# Reshaping a nanobody against a phage tail protein

A tyrosine on one strand of the target, a phage tail protein from Gammaproteobacteria, meets both CDR1 and CDR3 of a 121-residue nanobody. Around it, the site mixes other aromatic rings with acidic side chains.

Target sequence: MPATSQPSRDSILSDPDALSCTIYRAHETDPDGEELDMGDARVIITGQFEPPQEWDAKARADYFDGMPEEAFFTAVFASEAGSDSKGFFTVEADDYAAVTELDGSIAMFYVCERLDDGSYVMLREEDDEE

Starting binder sequence: QVQLVESGGGLVQAGGSLRLSCTASGYTSGFNRMAWYRQAPGKERELVAAITRFGRTNYADSVKGRFTISRDNTKNTVSLQMDSLKPEDTAVYYCNAAVFDYSSLRTENFWGQGTQVTVSS

The two are predicted to dock like this:
Amino acid sequence: MPATSQPSRDSILSDPDALSCTIYRAHETDPDGEELDMGDARVIITGQFEPPQEWDAKARADYFDGMPEEAFFTAVFASEAGSDSKGFFTVEADDYAAVTELDGSIAMFYVCERLDDGSYVMLREEDDEE
Amino acid sequence: QVQLVESGGGLVQAGGSLRLSCTASGYTSGFNRMAWYRQAPGKERELVAAITRFGRTNYADSVKGRFTISRDNTKNTVSLQMDSLKPEDTAVYYCNAAVFDYSSLRTENFWGQGTQVTVSS
């Protein structure tokens, strides 16, 4: 188990590098169910994801699934709702993050997985509208 | 247009096995989620198994340990290996694929026409 380095919720919420985002979660069982707007969070994009050195070529190909490796990022999140409130949530794999970038534009990320240290891997999605 | 084509259904005796397959075409990106649902006569459609883009699975309690969902993203194919089949597994099985539409912030679902699975005692 690597040592955890995830910053605290308060640290994330006050960090000047943190961006605002909204988290959406698809209904797990009812395909006609509305997506859940889980609520607002702050996100710090900590860097580009670097795959572990021990991965062989098949593991890398399976993980990236034909997507460019530079579209994958690491991040930490903090729900804006407090941990004792009804609105509190934790970001989960397969969530979507609508991140407001510094220029005001919205970038969409797919949350790929939560890492052992509590950070996340995210894929920046391309806009399909052209 | 997205099209999902199921195969592999049929009649099997209790304790037997079937493998369902579904291939999606007409979509240029991978689906965020692919799944199998089933509907028996007089019952509501229920989730059987789902698998996400990165391989996380979700199974109905009634099929855990007997069914295995798998996915080949390069072919946009989802499969359901069904072992130890029981008469109560008899149903029409539907392939489902879902994509999150970033402009509407809603999930769009696509469905196959269904394939009959009948398990005799």

All structures and binding outcomes here are computed predictions, with no experimental measurements behind them. Residues are numbered sequentially along each chain, not by an antibody scheme.

That tyrosine is target Y96, and binder N32, F100 and Y102 lie against it. In CDR2, binder F54 rests among target Y63, F72, Y110 and C112. Binder R33 and framework residues Y37, L47 and W111 meet the target loop from E28 to P31. Each round mutates the running best, initially the starting binder.

## Round 1: N109H

Applied to the running best, N109H is predicted to be roughly binding-neutral. In CDR3, the asparagine lies against target P31 and hydrogen-bonds to its backbone. Histidine keeps the packing without the bond, suggesting that this bond adds little. The mutation is not kept.

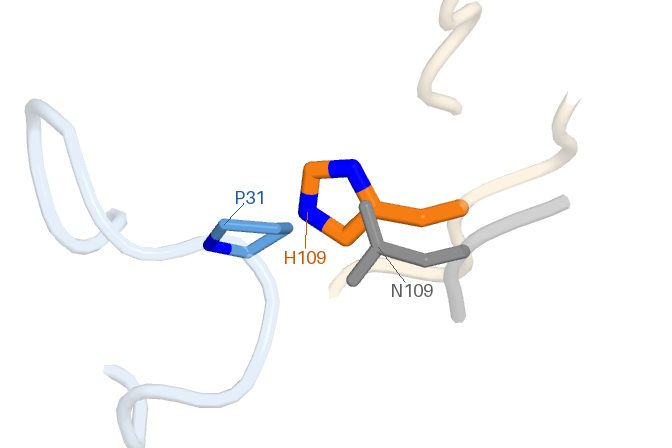
Binder N109H beside target P31, with the old side chain in gray, the new one in orange and the target in blue. Dashes in these pictures mark polar contacts in a single prediction; only those that persist from model to model count as bonds in the text.

## Round 2: R33L/Y102W

Should R33L/Y102W be adopted, the target is expected to be held more weakly. Leucine in CDR1 cannot replace the arginine's hydrogen bond to the backbone of target E28. Tryptophan in CDR3 still covers target Y96 and M108 but gives up the tyrosine's bond and packing with E125. Binder Y37 also loses its bond to target T29. The effects of the two mutations cannot be separated here, and neither is kept.

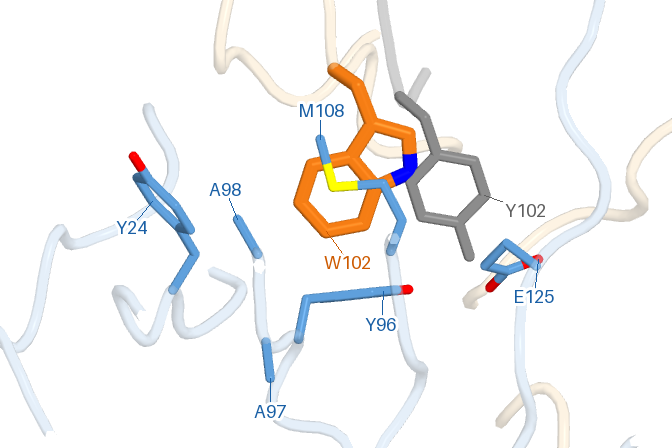
Binder Y102W among target Y24, Y96, A97, A98, M108 and E125.

## Round 3: T52S/T107K

With T52S/T107K, predicted affinity is diminished versus the running best. Binder T52 in CDR2 touches and hydrogen-bonds to target D94, which serine only grazes. In CDR3, lysine preserves the bond from the binder's backbone to target E35 and reaches the backbone of target P31, but forfeits the threonine's side-chain contacts with E35. The salt bridge between binder R53 and target E125 also breaks. Either mutation could be responsible, and both are dropped.

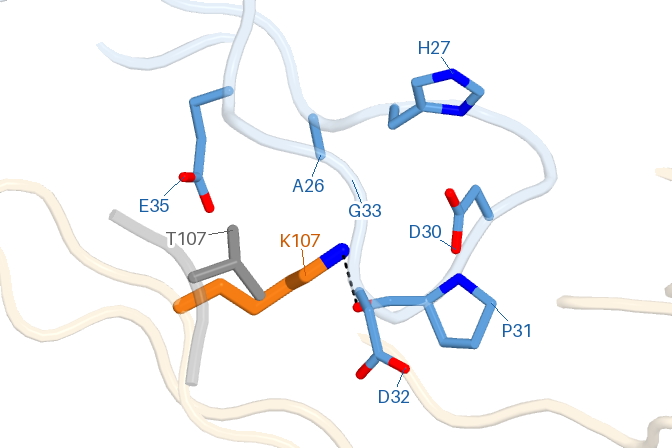
Binder T107K near target A26, H27, P31, D32 and E35.

## Round 4: S29N

As modelled, S29N is essentially a non-event for binding. This CDR1 serine only brushes target D128, and asparagine finds no lasting partner, as befits a peripheral position. A salt bridge appears between binder R45 and target D32 without a clear benefit. The running best is unchanged.

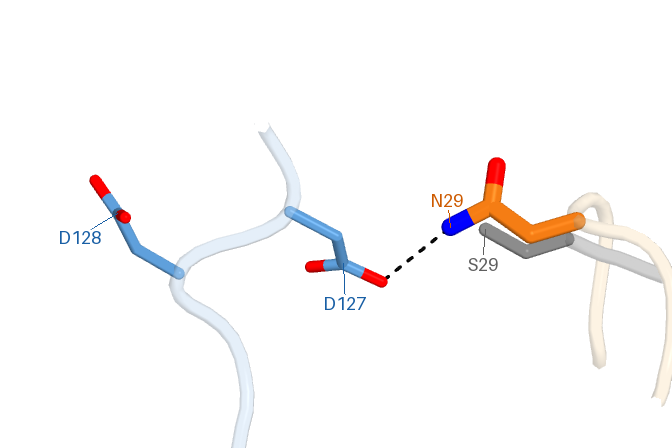
Binder S29N with target D127 and D128.

## Round 5: N32T/T107A

N32T/T107A is predicted to make a poorer binder than the running best. Threonine in CDR1 reproduces the asparagine's bond and packing with target Y96. Alanine at binder position 107 holds target E35 through the backbone alone, while binder Y37 and L47 lose contacts with target T29. Removing the hydroxyl that bonds to E35 is a plausible cost, though it is not isolated here. The pair is set aside.

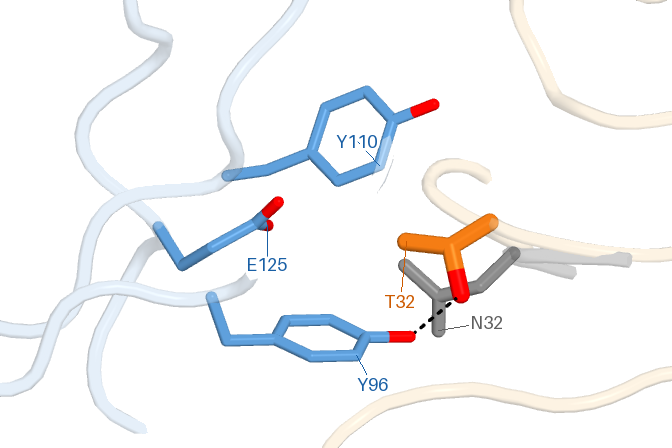
Binder N32T with target Y96, Y110 and E125.

## Round 6: N58F

Carrying N58F, the nanobody is predicted to bind more weakly than the running best. The CDR2 asparagine scarcely reaches target E28 and T29, whereas phenylalanine settles against T29. The contacts do not explain the decline, and N58 stays.

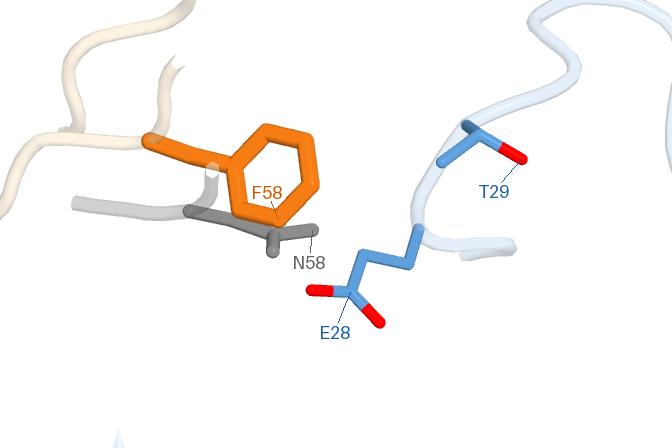
Binder N58F beside target E28 and T29.

## Round 7: L105P/R106S

Applied to the running best, L105P/R106S is predicted to strongly disfavor binding. Beforehand, binder L105 leans on target Y24, and binder R106 skims target E34 and E35. The variant cannot be placed reliably on the target, so its contacts are unknown. Proline restricts the backbone and removes an amide hydrogen, which might distort CDR3. The pair is not kept.

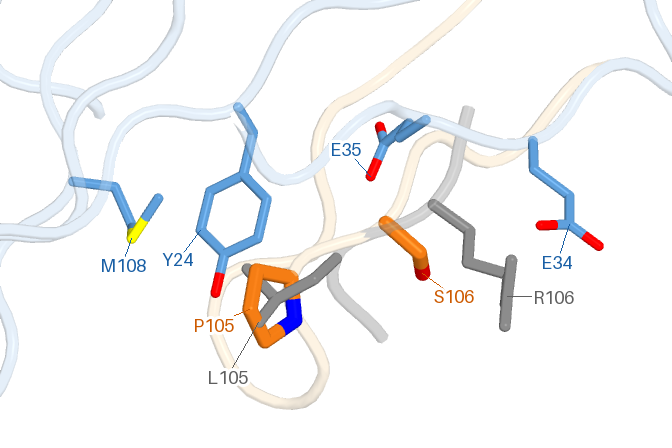
Binder L105P/R106S with target Y24, E34, E35 and M108.

## Round 8: N32D/R106S

Should N32D/R106S be adopted, the target is expected to be held more tightly. Aspartate preserves the bond and packing with target Y96, although it brings a negative charge near target E125. Serine, like the arginine before it, only brushes target E35. Elsewhere, binder R45 forms a salt bridge with target D32, and binder R56 trades packing against target A93 for a salt bridge with E28.

These pairings with the acidic loop may account for the gain, but neither mutation can be credited alone. The result also points to proline as the likelier problem in round 7. This variant becomes the running best.

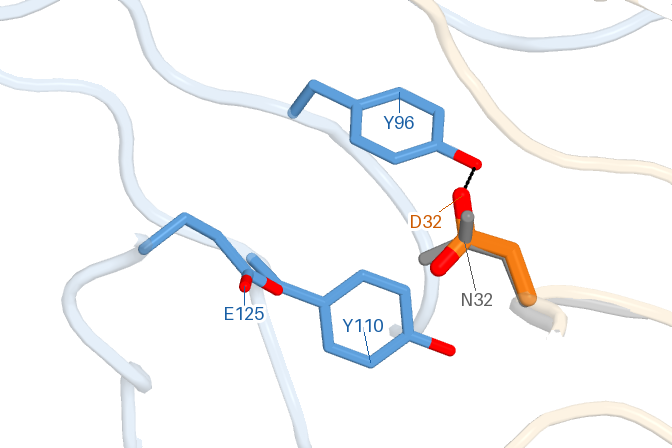
Binder N32D with target Y96, Y110 and E125.

## Round 9: R33T/T107E

With R33T/T107E, computed affinity is sharply diminished versus the running best. The short threonine loses the arginine's bond to the backbone of target E28, and binder Y37 loses its bond to target T29. Glutamate gains a bond to target Y96 but sets its charge beside target E35. Repulsion and a loosened hold on the loop may both contribute. Neither mutation is kept.

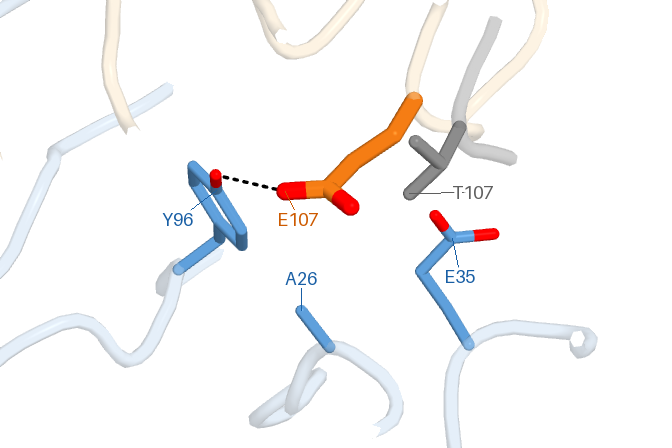
Binder T107E with target A26, E35 and Y96.

## Round 10: R53W

As modelled, R53W is a loss for binding. This CDR2 arginine lies along target Y110 and pairs with E125. Tryptophan contacts target Y110 and D65 but cannot form a salt bridge, and the bridge from binder R56 to target E28 disappears too. Charge appears more useful here than aromatic bulk, and R53 stays.

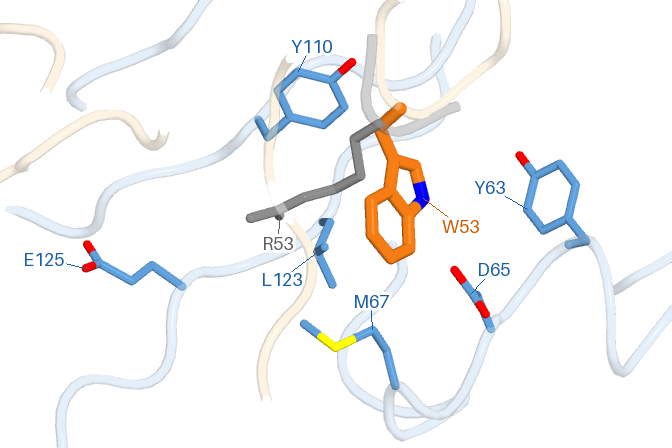
Binder R53W among target Y63, D65, M67, Y110, L123 and E125.

## Round 11: F54L/Y102F

F54L/Y102F is predicted to make a far poorer binder than the running best. Leucine removes the ring that sits among target Y63, F72, Y110 and C112, while phenylalanine removes the hydroxyl that bonds to target E125. Poorer filling of the aromatic patch is one possible cause, but no dependable model of the complex emerges to check it. Both mutations are dropped.

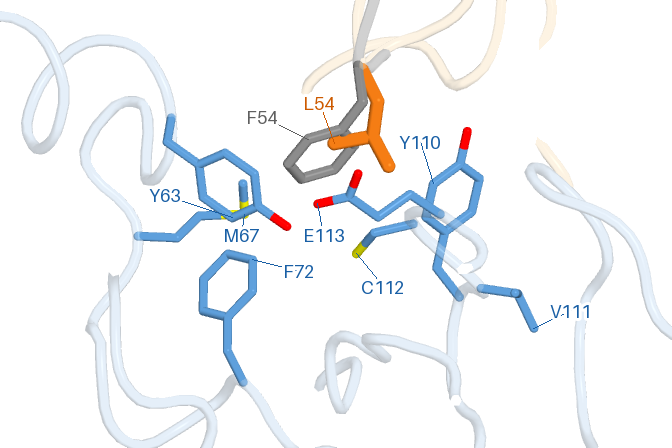
Binder F54L, laid onto the earlier design's pose, with target Y63, M67, F72, Y110 and C112.

## Round 12: Y102W

Carrying Y102W, the nanobody is predicted to bind more strongly than the running best. The bond to target E125 goes, but the larger ring keeps contact with target Y96 and M108 and extends over A97 and A98. Broader coverage of these strand residues seems to outweigh the lost bond. In hindsight, R33L is the likelier cause of the decline in round 2, although the background differs. Y102W is carried forward.

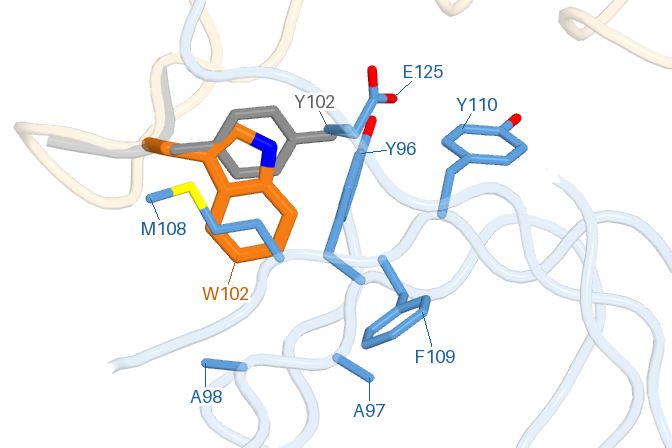
Binder Y102W with target Y96, A97, A98, M108 and E125.

## Round 13: W102M/S106Y

Applied to the running best, W102M/S106Y is computed to heavily disfavor binding. Methionine touches target Y96 and M108 but leaves A97 and A98, and tyrosine merely grazes target E35, as serine does. Binder D32 and F100 also lose their packing with target Y110 and Y24, respectively. A flexible chain may be a poor substitute for a broad ring, though S106Y could share the blame. The pair is discarded.

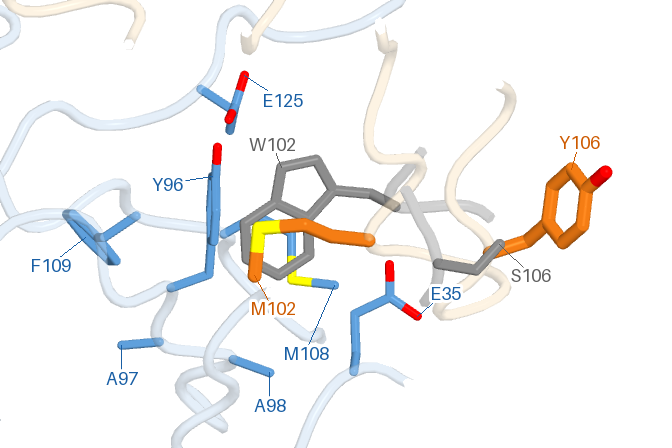
Binder W102M/S106Y with target E35, Y96, A97, A98 and M108.

## Round 14: A98M/N109H

Should A98M/N109H be adopted, the target is expected to be held more tightly. The binder's A98, in CDR3, has no stable partner, whereas the longer methionine reaches target A26. Histidine this time keeps both the packing and the backbone bond with target P31, while binder F100 loses contact with target E35. Since N109H alone is about neutral in round 1, the new nonpolar contact is the likelier source of the gain, though the mutations may cooperate. Both are carried forward.

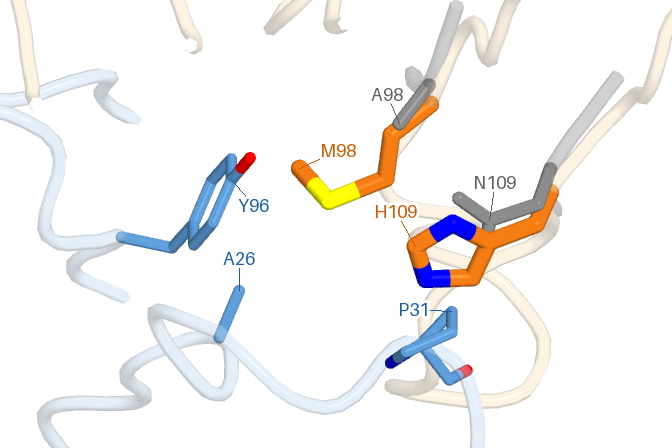
Binder A98M/N109H with target A26, P31 and Y96.

## Round 15: R33Q/H109N

With R33Q/H109N, predicted affinity is diminished versus the running best. Glutamine fails to maintain the arginine's bond to the backbone of target E28, and binder M98 parts from target A26. The restored asparagine contacts target P31 as histidine does, so suspicion falls on R33Q, without proof. Neither mutation is kept.

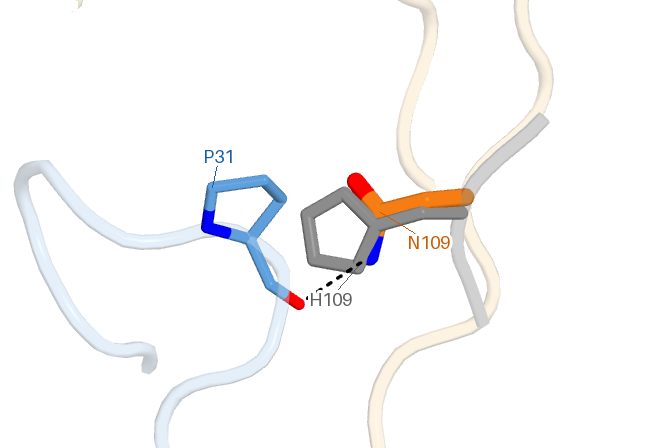
Binder H109N beside target P31.

## The resulting design: N32D/A98M/Y102W/R106S/N109H

The overall best is the design from round 14. Its interface is modelled with confidence, and it is predicted to bind far better than the starting nanobody.

Final binder sequence: QVQLVESGGGLVQAGGSLRLSCTASGYTSGFDRMAWYRQAPGKERELVAAITRFGRTNYADSVKGRFTISRDNTKNTVSLQMDSLKPEDTAVYYCNAMVFDWSSLSTEHFWGQGTQVTVSS

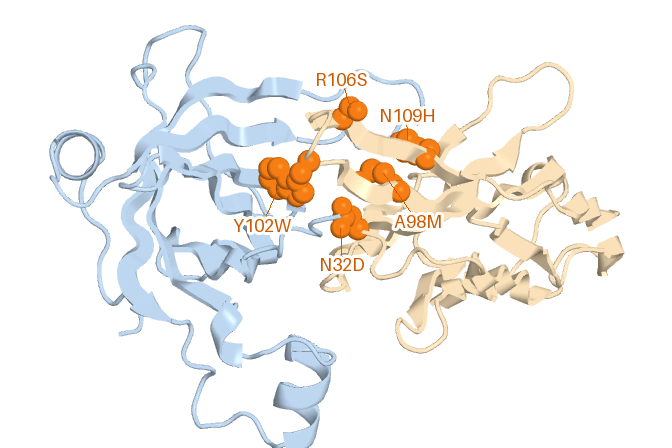
The final complex, with the target in pale blue, the binder in pale orange and the side chains that differ from the start as orange spheres.

## What this target wants from a binder

The predictions favor broad rings against the target's strands: binder W102 over target Y96, A97, A98 and M108, and binder F54 against target F72, Y110 and C112. Nonpolar CDR3 side chains complete the packing, with binder F100 and L105 on target Y24 and binder M98 on target A26.

Around these, the predictions favor positive charges and hydrogen-bond donors. Binder R45, R53 and R56 pair with target carboxylates, binder R33 holds the backbone of target E28, and binder T52 and T107 offer hydroxyls to target D94 and E35. Net charge alone is a poor guide, since N32D/R106S makes the binder more negative yet improves predicted binding. Binder position 29 tolerates asparagine, and position 109 accepts asparagine or histidine.

The predictions disfavor tryptophan at binder position 53 and phenylalanine at 58. On the less direct evidence of paired mutations, they also argue against replacing binder R33 or T107, shrinking F54 or W102, and placing proline at position 105.